Editing a minibinder against a Shewanella PrtN family protein

A phenylalanine stands on one of the target's helices, offering a binder a broad aromatic surface with polar neighbors close by. The target is a pyocin activator PrtN family protein from Shewanella, and the sequence used may represent a single domain. Every structure and binding outcome described here was computed, not measured.

Target sequence: MTLPTLPASKSKHEQQNIFALITVAQHLIEVHNSPLLPYLVVAKDYLGYKTDKTAKAKLHDGTIEKLGLVPTSPYLGRKAPVFIKAFDLANYLIQHRNVEISHY

The starting design was a helical minibinder of 73 residues: MERRIKTLLSLPLDDKVSAAKGILQAMSKDSPLAKLIQRFLELVEKGESEKILEAAFREVVREIRRMYEEANQ

Predicted complex (target, then binder):
């Protein structure tokens, strides 16, 4: 028994994963006009937290870091806005779901 | 692919590092692309000049383009 698809090499599979990562990250950057996305936007648009209150609670209780995202504060100050890098989010999205490039 | 290449080359350094690390995680460490990425990251850790870092990152992007073109023949 053989698979009906073309033989896949380790290199071709890795290439497809790399291209998917870059494509998703490119889409995120285009939609948000920045390689740094405001955390509250990420929480609502990609993580499913419906209110700012819930999103902030998830940031402060460590949930976001447990997802493998690294909250970034490029500005000084205890109330400075928090951001997520587009490439970090893209990597998370690919790992946690079967990302369909055409839907982004 | 050209728009994606342009975006990569335009990234601020911290975002280039994030991109490089993400790509490296998705692949075998013994490929030519992985070696170019590791060199870029090593030069970043050493604090090399912006000119040197940009040249090293352009080599990474050139290999990505080559891989894309080969995959789409």
């Amino acid at each position: 028994m053989t698979l009906p698809t073309l033989p896949a090499s380790k290199s071709k599979h890795e290439q497809q994963n790399i291209f998917a990562l870059i494509t998703v990250a490119q889409h995120l950057i285009e939609v948000h006009n920045s390689p740094l996305l405001p955390y509250l936007v990420v929480a609502k648009d990609y993580l499913g937290y419906k209110t700012d209150k819930t999103a902030k609670a998830k940031l402060h209780d460590g949930t976001i870091e447990k997802l493998g995202l690294v909250p970034t504060s490029p500005y000084l100050g205890r109330k400075a806005p928090v951001f997520i890098k587009a490439f970090d989010l893209a990597n998370y999205l690919i790992q946690h779901r079967n990302v369909e490039i055409s839907h982004y | 692919m050209e728009r994606r290449i342009k975006t990569l080359l335009s990234l601020p350094l911290d975002d280039k590092v994030s991109a490089a690390k993400g790509i490296l995680q998705a692949m075998s460490k013994d490929s030519p692309l992985a070696k170019l990425i590791q060199r870029f990251l090593e030069l970043v850790e050493k604090g090399e000049s912006e000119k040197i870092l940009e040249a090293a990152f352009r080599e990474v992007v050139r290999e990505i383009r080559r891989m894309y073109e080969e995959a789409n023949q």

That phenylalanine, target Phe87, initially lay against binder Leu8 and Ala19. The binder also covered a hydrophobic stretch formed by target Ile18, Phe19 and Ile22, and made polar contacts that included target Glu30, Asp88 and Asn91. Each candidate was made by editing the baseline, meaning the best design so far, and was then compared with it. All edits refer to the binder.

The first candidate was Asp15Ser + Lys29Pro. Asp15, in the second helix, rested against target Pro35, while Lys29, in a loop, had no lasting contact with the target. Predicted recognition of the target improved over the starting design, and the pair became part of the baseline. Ser15 only brushed target Pro35, Leu36 and Lys85, and Pro29 stayed clear of the interface. Removing a charge beside nonpolar residues may have helped, as may stiffening the loop, but neither edit was tested alone.

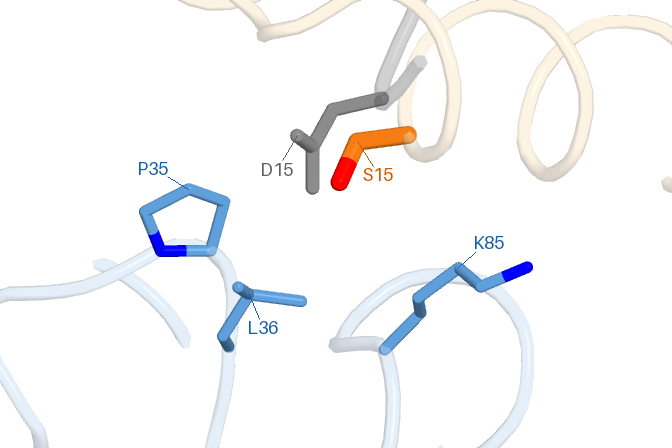
Asp15Ser near target Pro35, Leu36 and Lys85, with the old side chain in gray, the new one in orange and target residues in blue. Here and below, any dashes link polar atoms that lie close in one sampled model; the text goes by what most predictions agree on, which may be fewer bonds.

Next came Leu8Ile + Ala19Phe. Leu8, in the first helix, touched target Ile22 and Phe87, and Ala19, in the second, also met Phe87. The predicted binding verdict was strongly unfavorable. The binder could no longer be placed reliably on the target. A large ring replacing a methyl group may have crowded the site, or the branched isoleucine may have fitted poorly.

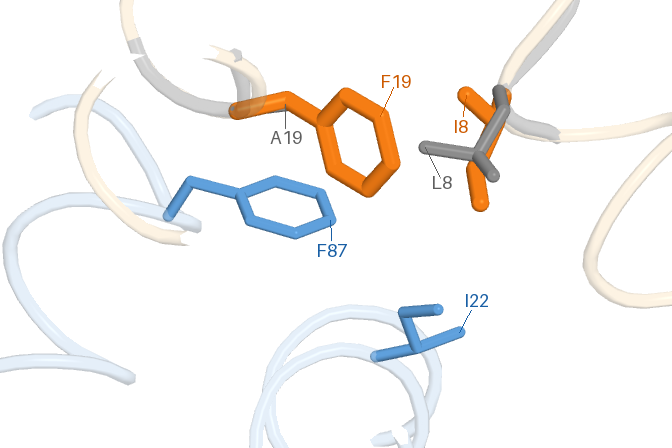
Leu8Ile + Ala19Phe beside target Ile22 and Phe87.

In Pro12Trp + Ala26Lys, the loop residue Pro12 had been lying against target Pro35, and Ala26, in the second helix, had grazed target Glu14, Asn17 and Ile18. The computed outcome, relative to the baseline, was a large loss. No dependable binding arrangement emerged. Both edits added bulk and one removed a rigid loop residue, so this candidate alone could not identify the cause.

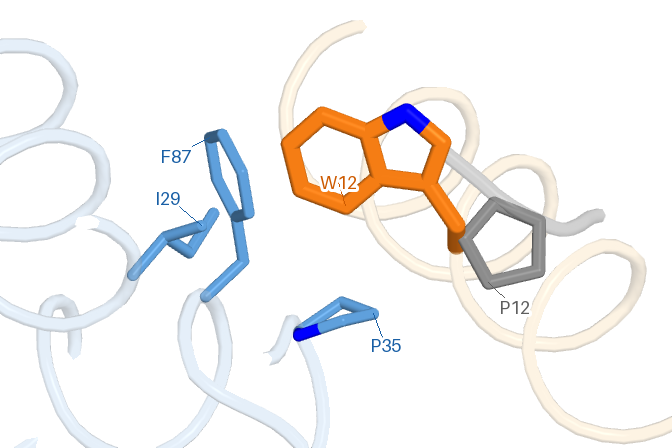
Pro12Trp with target Ile29, Pro35 and Phe87.

Ala26Leu was then tried alone, at the position where alanine scarcely reached target Glu14, Asn17 and Ile18. Modelled recognition was better than in the baseline, and the edit was carried forward. Leu26 settled against target Asn17, Ile18 and Leu21, although binder Met1 lost its contact with target Phe19. The longer nonpolar side chain probably filled space that alanine had left empty, burying more of the target's hydrophobic surface.

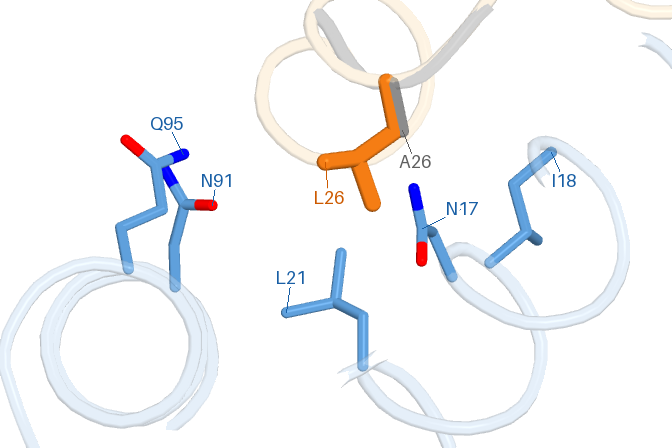
Ala26Leu among target Asn17, Ile18, Leu21, Asn91 and Gln95.

Ser18His + Leu26Tyr changed two residues of the second helix. Ser18 touched target Lys85 and hydrogen-bonded to both the backbone and side chain of target Asp88, while Leu26 lay against target Asn17, Ile18 and Leu21. The predicted verdict on binding was unfavorable. His18 reached target Val70 and still bonded to Asp88, but lost the backbone bond. Tyr26 gained a hydrogen bond to target Asn91 while giving up Ile18 and Leu21. Either sacrifice could have outweighed the new contacts.

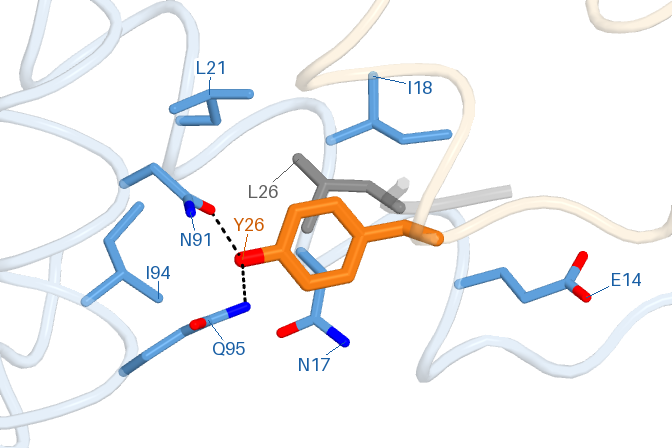
Leu26Tyr with surrounding target residues, including Asn17, Ile18, Leu21 and Asn91.

Ile64Met + Met67Leu moved to the fourth helix, where Ile64 contacted target Ile22 and Met67 spanned target Gln15 and Phe19. Against the baseline, the expected binding outcome was a loss. Met64 only skimmed target Phe19 and Ile22, and Leu67 retained just Gln15. Both replacements were hydrophobic, so the likely problem was shape and reach.

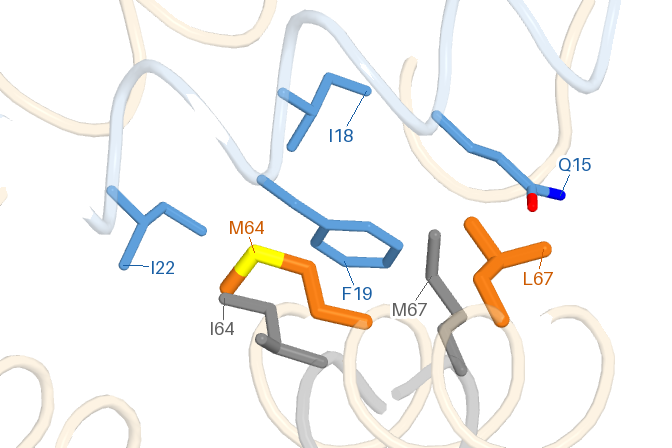
Ile64Met + Met67Leu facing target Gln15, Ile18, Phe19 and Ile22.

The next candidate was Asp14Glu + Leu26Lys. Asp14, in the second helix, lay against target Lys85, and Leu26 covered target Asn17, Ile18 and Leu21. Predicted recognition was about equal to that of the baseline, which stayed in place. Glu14 made only glancing contact with target Thr72 and Lys85. Lys26 kept leucine's partners and added a hydrogen bond to target Asn91. Lysine's hydrocarbon stem can apparently stand in for leucine, although the two edits may have offset each other. This also cast suspicion on Pro12Trp in the earlier pair.

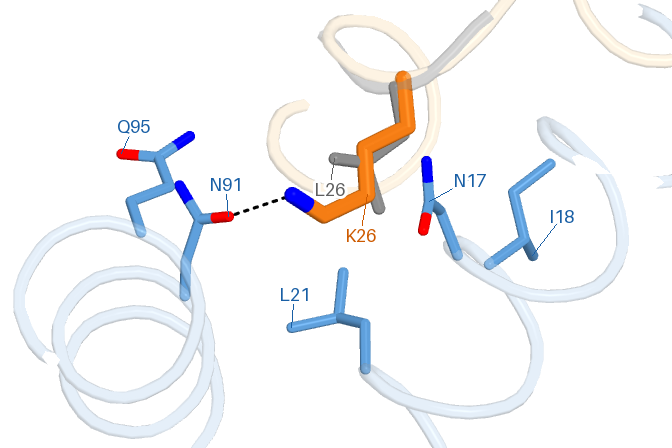
Leu26Lys among target Asn17, Ile18, Leu21, Asn91 and Gln95.

Arg4Ile + Met27His altered a first-helix residue lying along target Ile22 and Gln26 and a loop residue touching target Ile18. The computed binding verdict went against it. Both new side chains kept those partners, but binder Ser28 lost its backbone hydrogen bond to target Glu14. A shift in the loop might account for the decline, though the contacts did not show which edit was responsible.

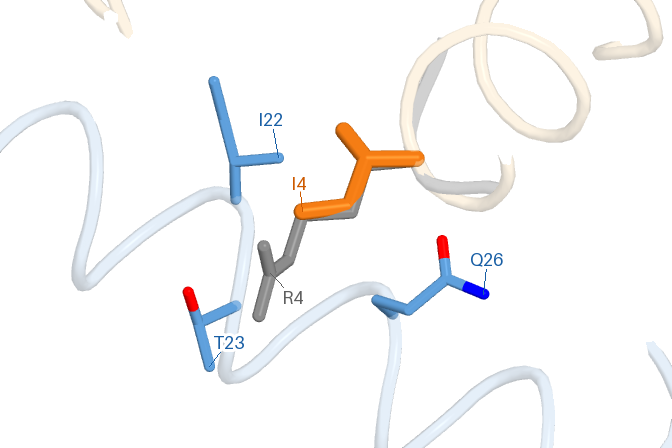
Arg4Ile beside target Ile22, Thr23 and Gln26.

Met27Tyr + Ser28Lys concerned the same loop, with Met27 against target Ile18 and Ser28 making the backbone bond to target Glu14. Compared with the baseline, the modelled outcome was a loss. Tyr27 spread across target Glu14, Gln15 and Ile18, and binder Gln25 gained a hydrogen bond to target Gln95, but Lys28 had no persistent partner. Once more the Glu14 bond had vanished in a poorer candidate, suggesting that the loop's position mattered more than added contacts.

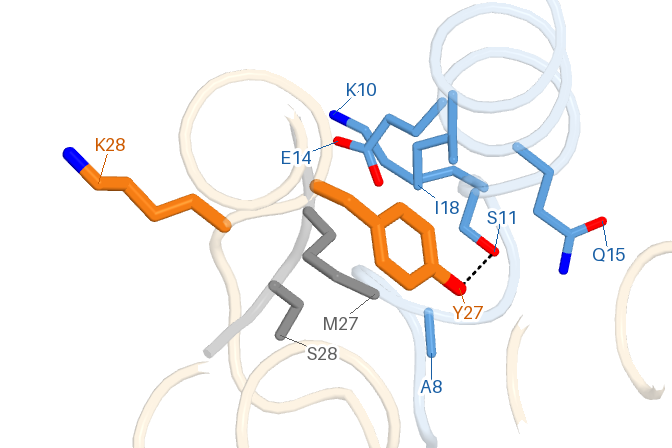
Met27Tyr + Ser28Lys near target residues including Glu14, Gln15 and Ile18.

Tyr68Ala removed a fourth-helix ring that rested on target Phe19. Recognition was predicted to be much the same as in the baseline, and the edit was not kept. Ala68 still touched target Phe19, and binder Met1 regained contact with it. The tyrosine ring therefore seemed dispensable, perhaps because other residues could cover that surface.

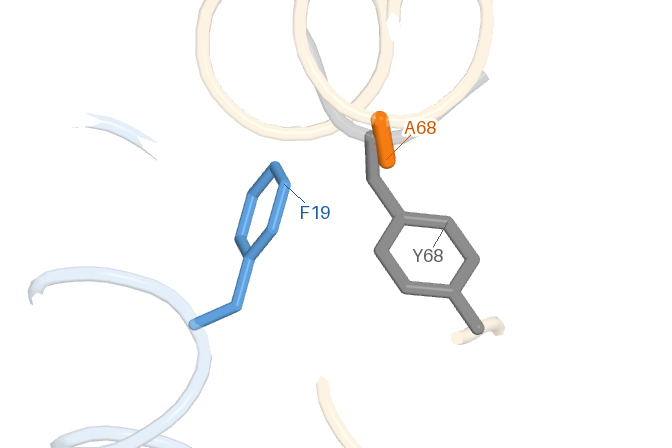
Tyr68Ala next to target Phe19.

Asp14Tyr replaced the small acidic residue beside target Lys85 with an aromatic one. The predicted binding verdict was heavily unfavorable. Tyr14 left Lys85 and leaned on target Leu36. Since glutamate had been tolerated here as part of a pair, a negative charge near the lysine may be useful, or the ring may simply have been too bulky.

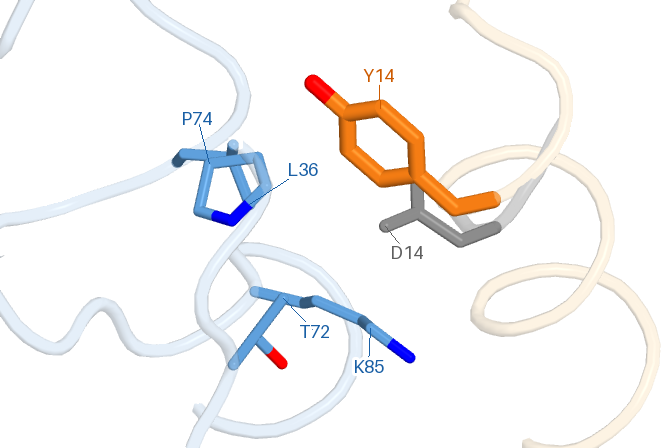
Asp14Tyr with target Leu36, Thr72, Pro74 and Lys85.

Pro12Leu changed only the loop proline that met target Pro35. The computed outcome was a large loss relative to the baseline. As with the candidate containing tryptophan here, the prediction gave no trustworthy placement of the binder. Leucine is also nonpolar, so proline's contribution was probably its compact shape or its restraint on the backbone between the first two helices.

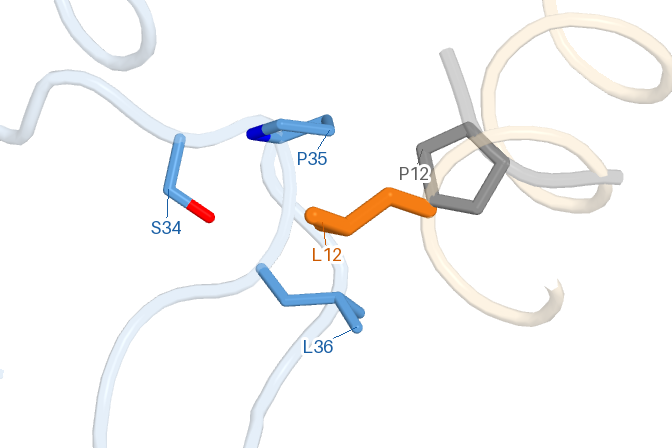
Pro12Leu near target Ser34, Pro35 and Leu36.

Arg3Met + Leu8Ala edited the first helix, where Arg3 formed a salt bridge with target Glu30 and Leu8 contacted target Phe87. Modelled recognition was poorer than in the baseline. Met3 merely grazed target Gln26, and Ala8 no longer reached the target, while binder Met1 returned to target Phe19. A charge pair and a hydrophobic contact had disappeared together, and either might have been the cause.

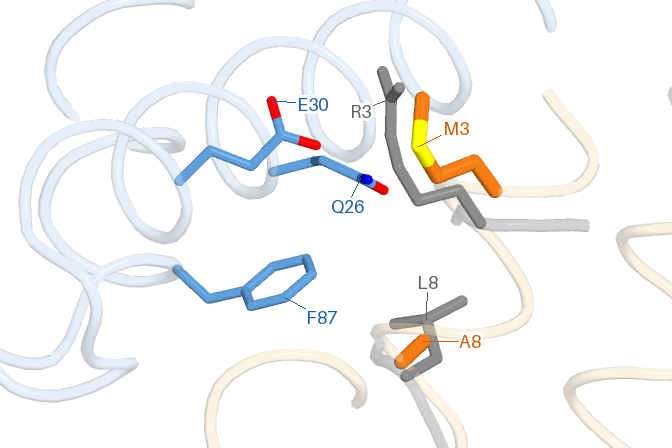
Arg3Met + Leu8Ala with target Gln26, Glu30 and Phe87.

Arg3Thr changed just the arginine paired with target Glu30. The predicted verdict on binding was neutral, so the baseline was retained. Thr3 touched target Gln26 and Glu30 only lightly, and the salt bridge was gone. Such bridges often contribute little when water competes for both charges. By inference, Leu8Ala was the likelier source of the preceding loss.

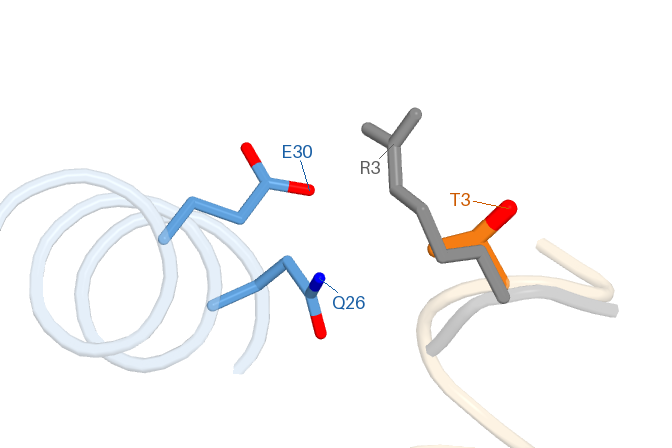
Arg3Thr near target Gln26 and Glu30.

Leu8Glu put an acidic side chain where leucine had met target Phe87. With the baseline as the point of comparison, the expected outcome was a severe loss. The complex could not be modelled with confidence. Burying a charge against an aromatic ring would cost favorable interactions with water. Together with the poorer candidates containing isoleucine or alanine here, this suggested a need for both leucine's nonpolar character and its shape.

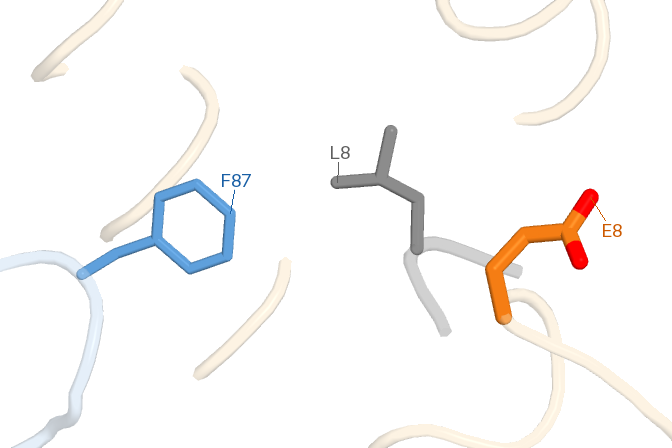
Leu8Glu, overlaid on the baseline's pose, beside target Phe87.

Gly22Asn + Glu54Asp involved a second-helix glycine that just approached target Leu21 and a fourth-helix glutamate with no regular target contact. Predicted recognition improved over the baseline, and both edits were adopted. Asn22 nestled against target Asn91 and hydrogen-bonded to it and to target Asp88, while Asp54 remained away from the interface. An amide can both donate and accept hydrogen bonds, which suits these partners. That makes Gly22Asn the more plausible contributor, though it was not tested alone.

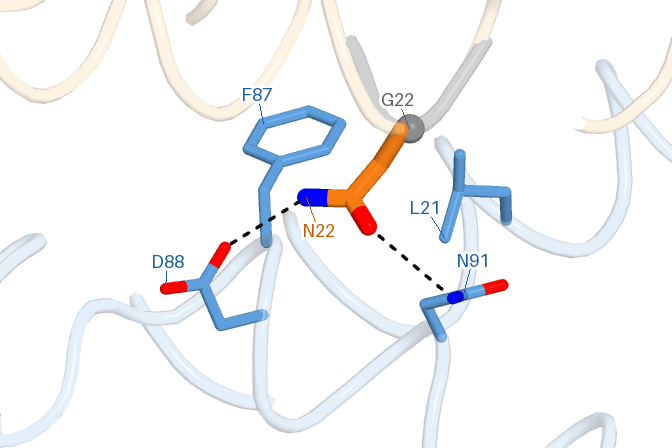
Gly22Asn among target Leu21, Phe87, Asp88 and Asn91.

The best design overall carried Asp15Ser + Gly22Asn + Ala26Leu + Lys29Pro + Glu54Asp. It was predicted to bind far better than the starting design, with a confidently modelled interface.

Final sequence: MERRIKTLLSLPLDSKVSAAKNILQLMSPDSPLAKLIQRFLELVEKGESEKILDAAFREVVREIRRMYEEANQ

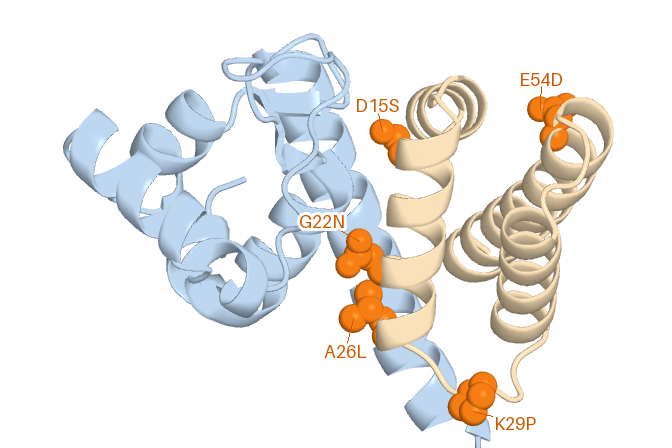
The final complex, with the target in pale blue, the binder in pale orange and side chains that differ from the start as orange spheres.

For this target, the predictions favor a closely fitted nonpolar interface supported by well-placed polar groups. They favor leucine at binder position 8 against target Phe87, with small Ala19 alongside, and proline at position 12 against target Pro35. Position 26 is best served by a side chain that reaches target Ile18 and Leu21, such as leucine or possibly lysine, and binder Ile64 and Met67 suit target Ile22 and Phe19. On the polar side, the models favor an acidic residue at binder position 14 near target Lys85, Ser18 and Asn22 bonding to target Asp88, with Asn22 also reaching Asn91, and a loop that preserves the backbone bond from Ser28 to target Glu14. Several of these preferences rest on paired edits and remain tentative. The Arg3 salt bridge and the Tyr68 ring appear optional. The predictions argue most clearly against a negative charge at binder position 8, replacing Pro12, and an aromatic ring at position 14.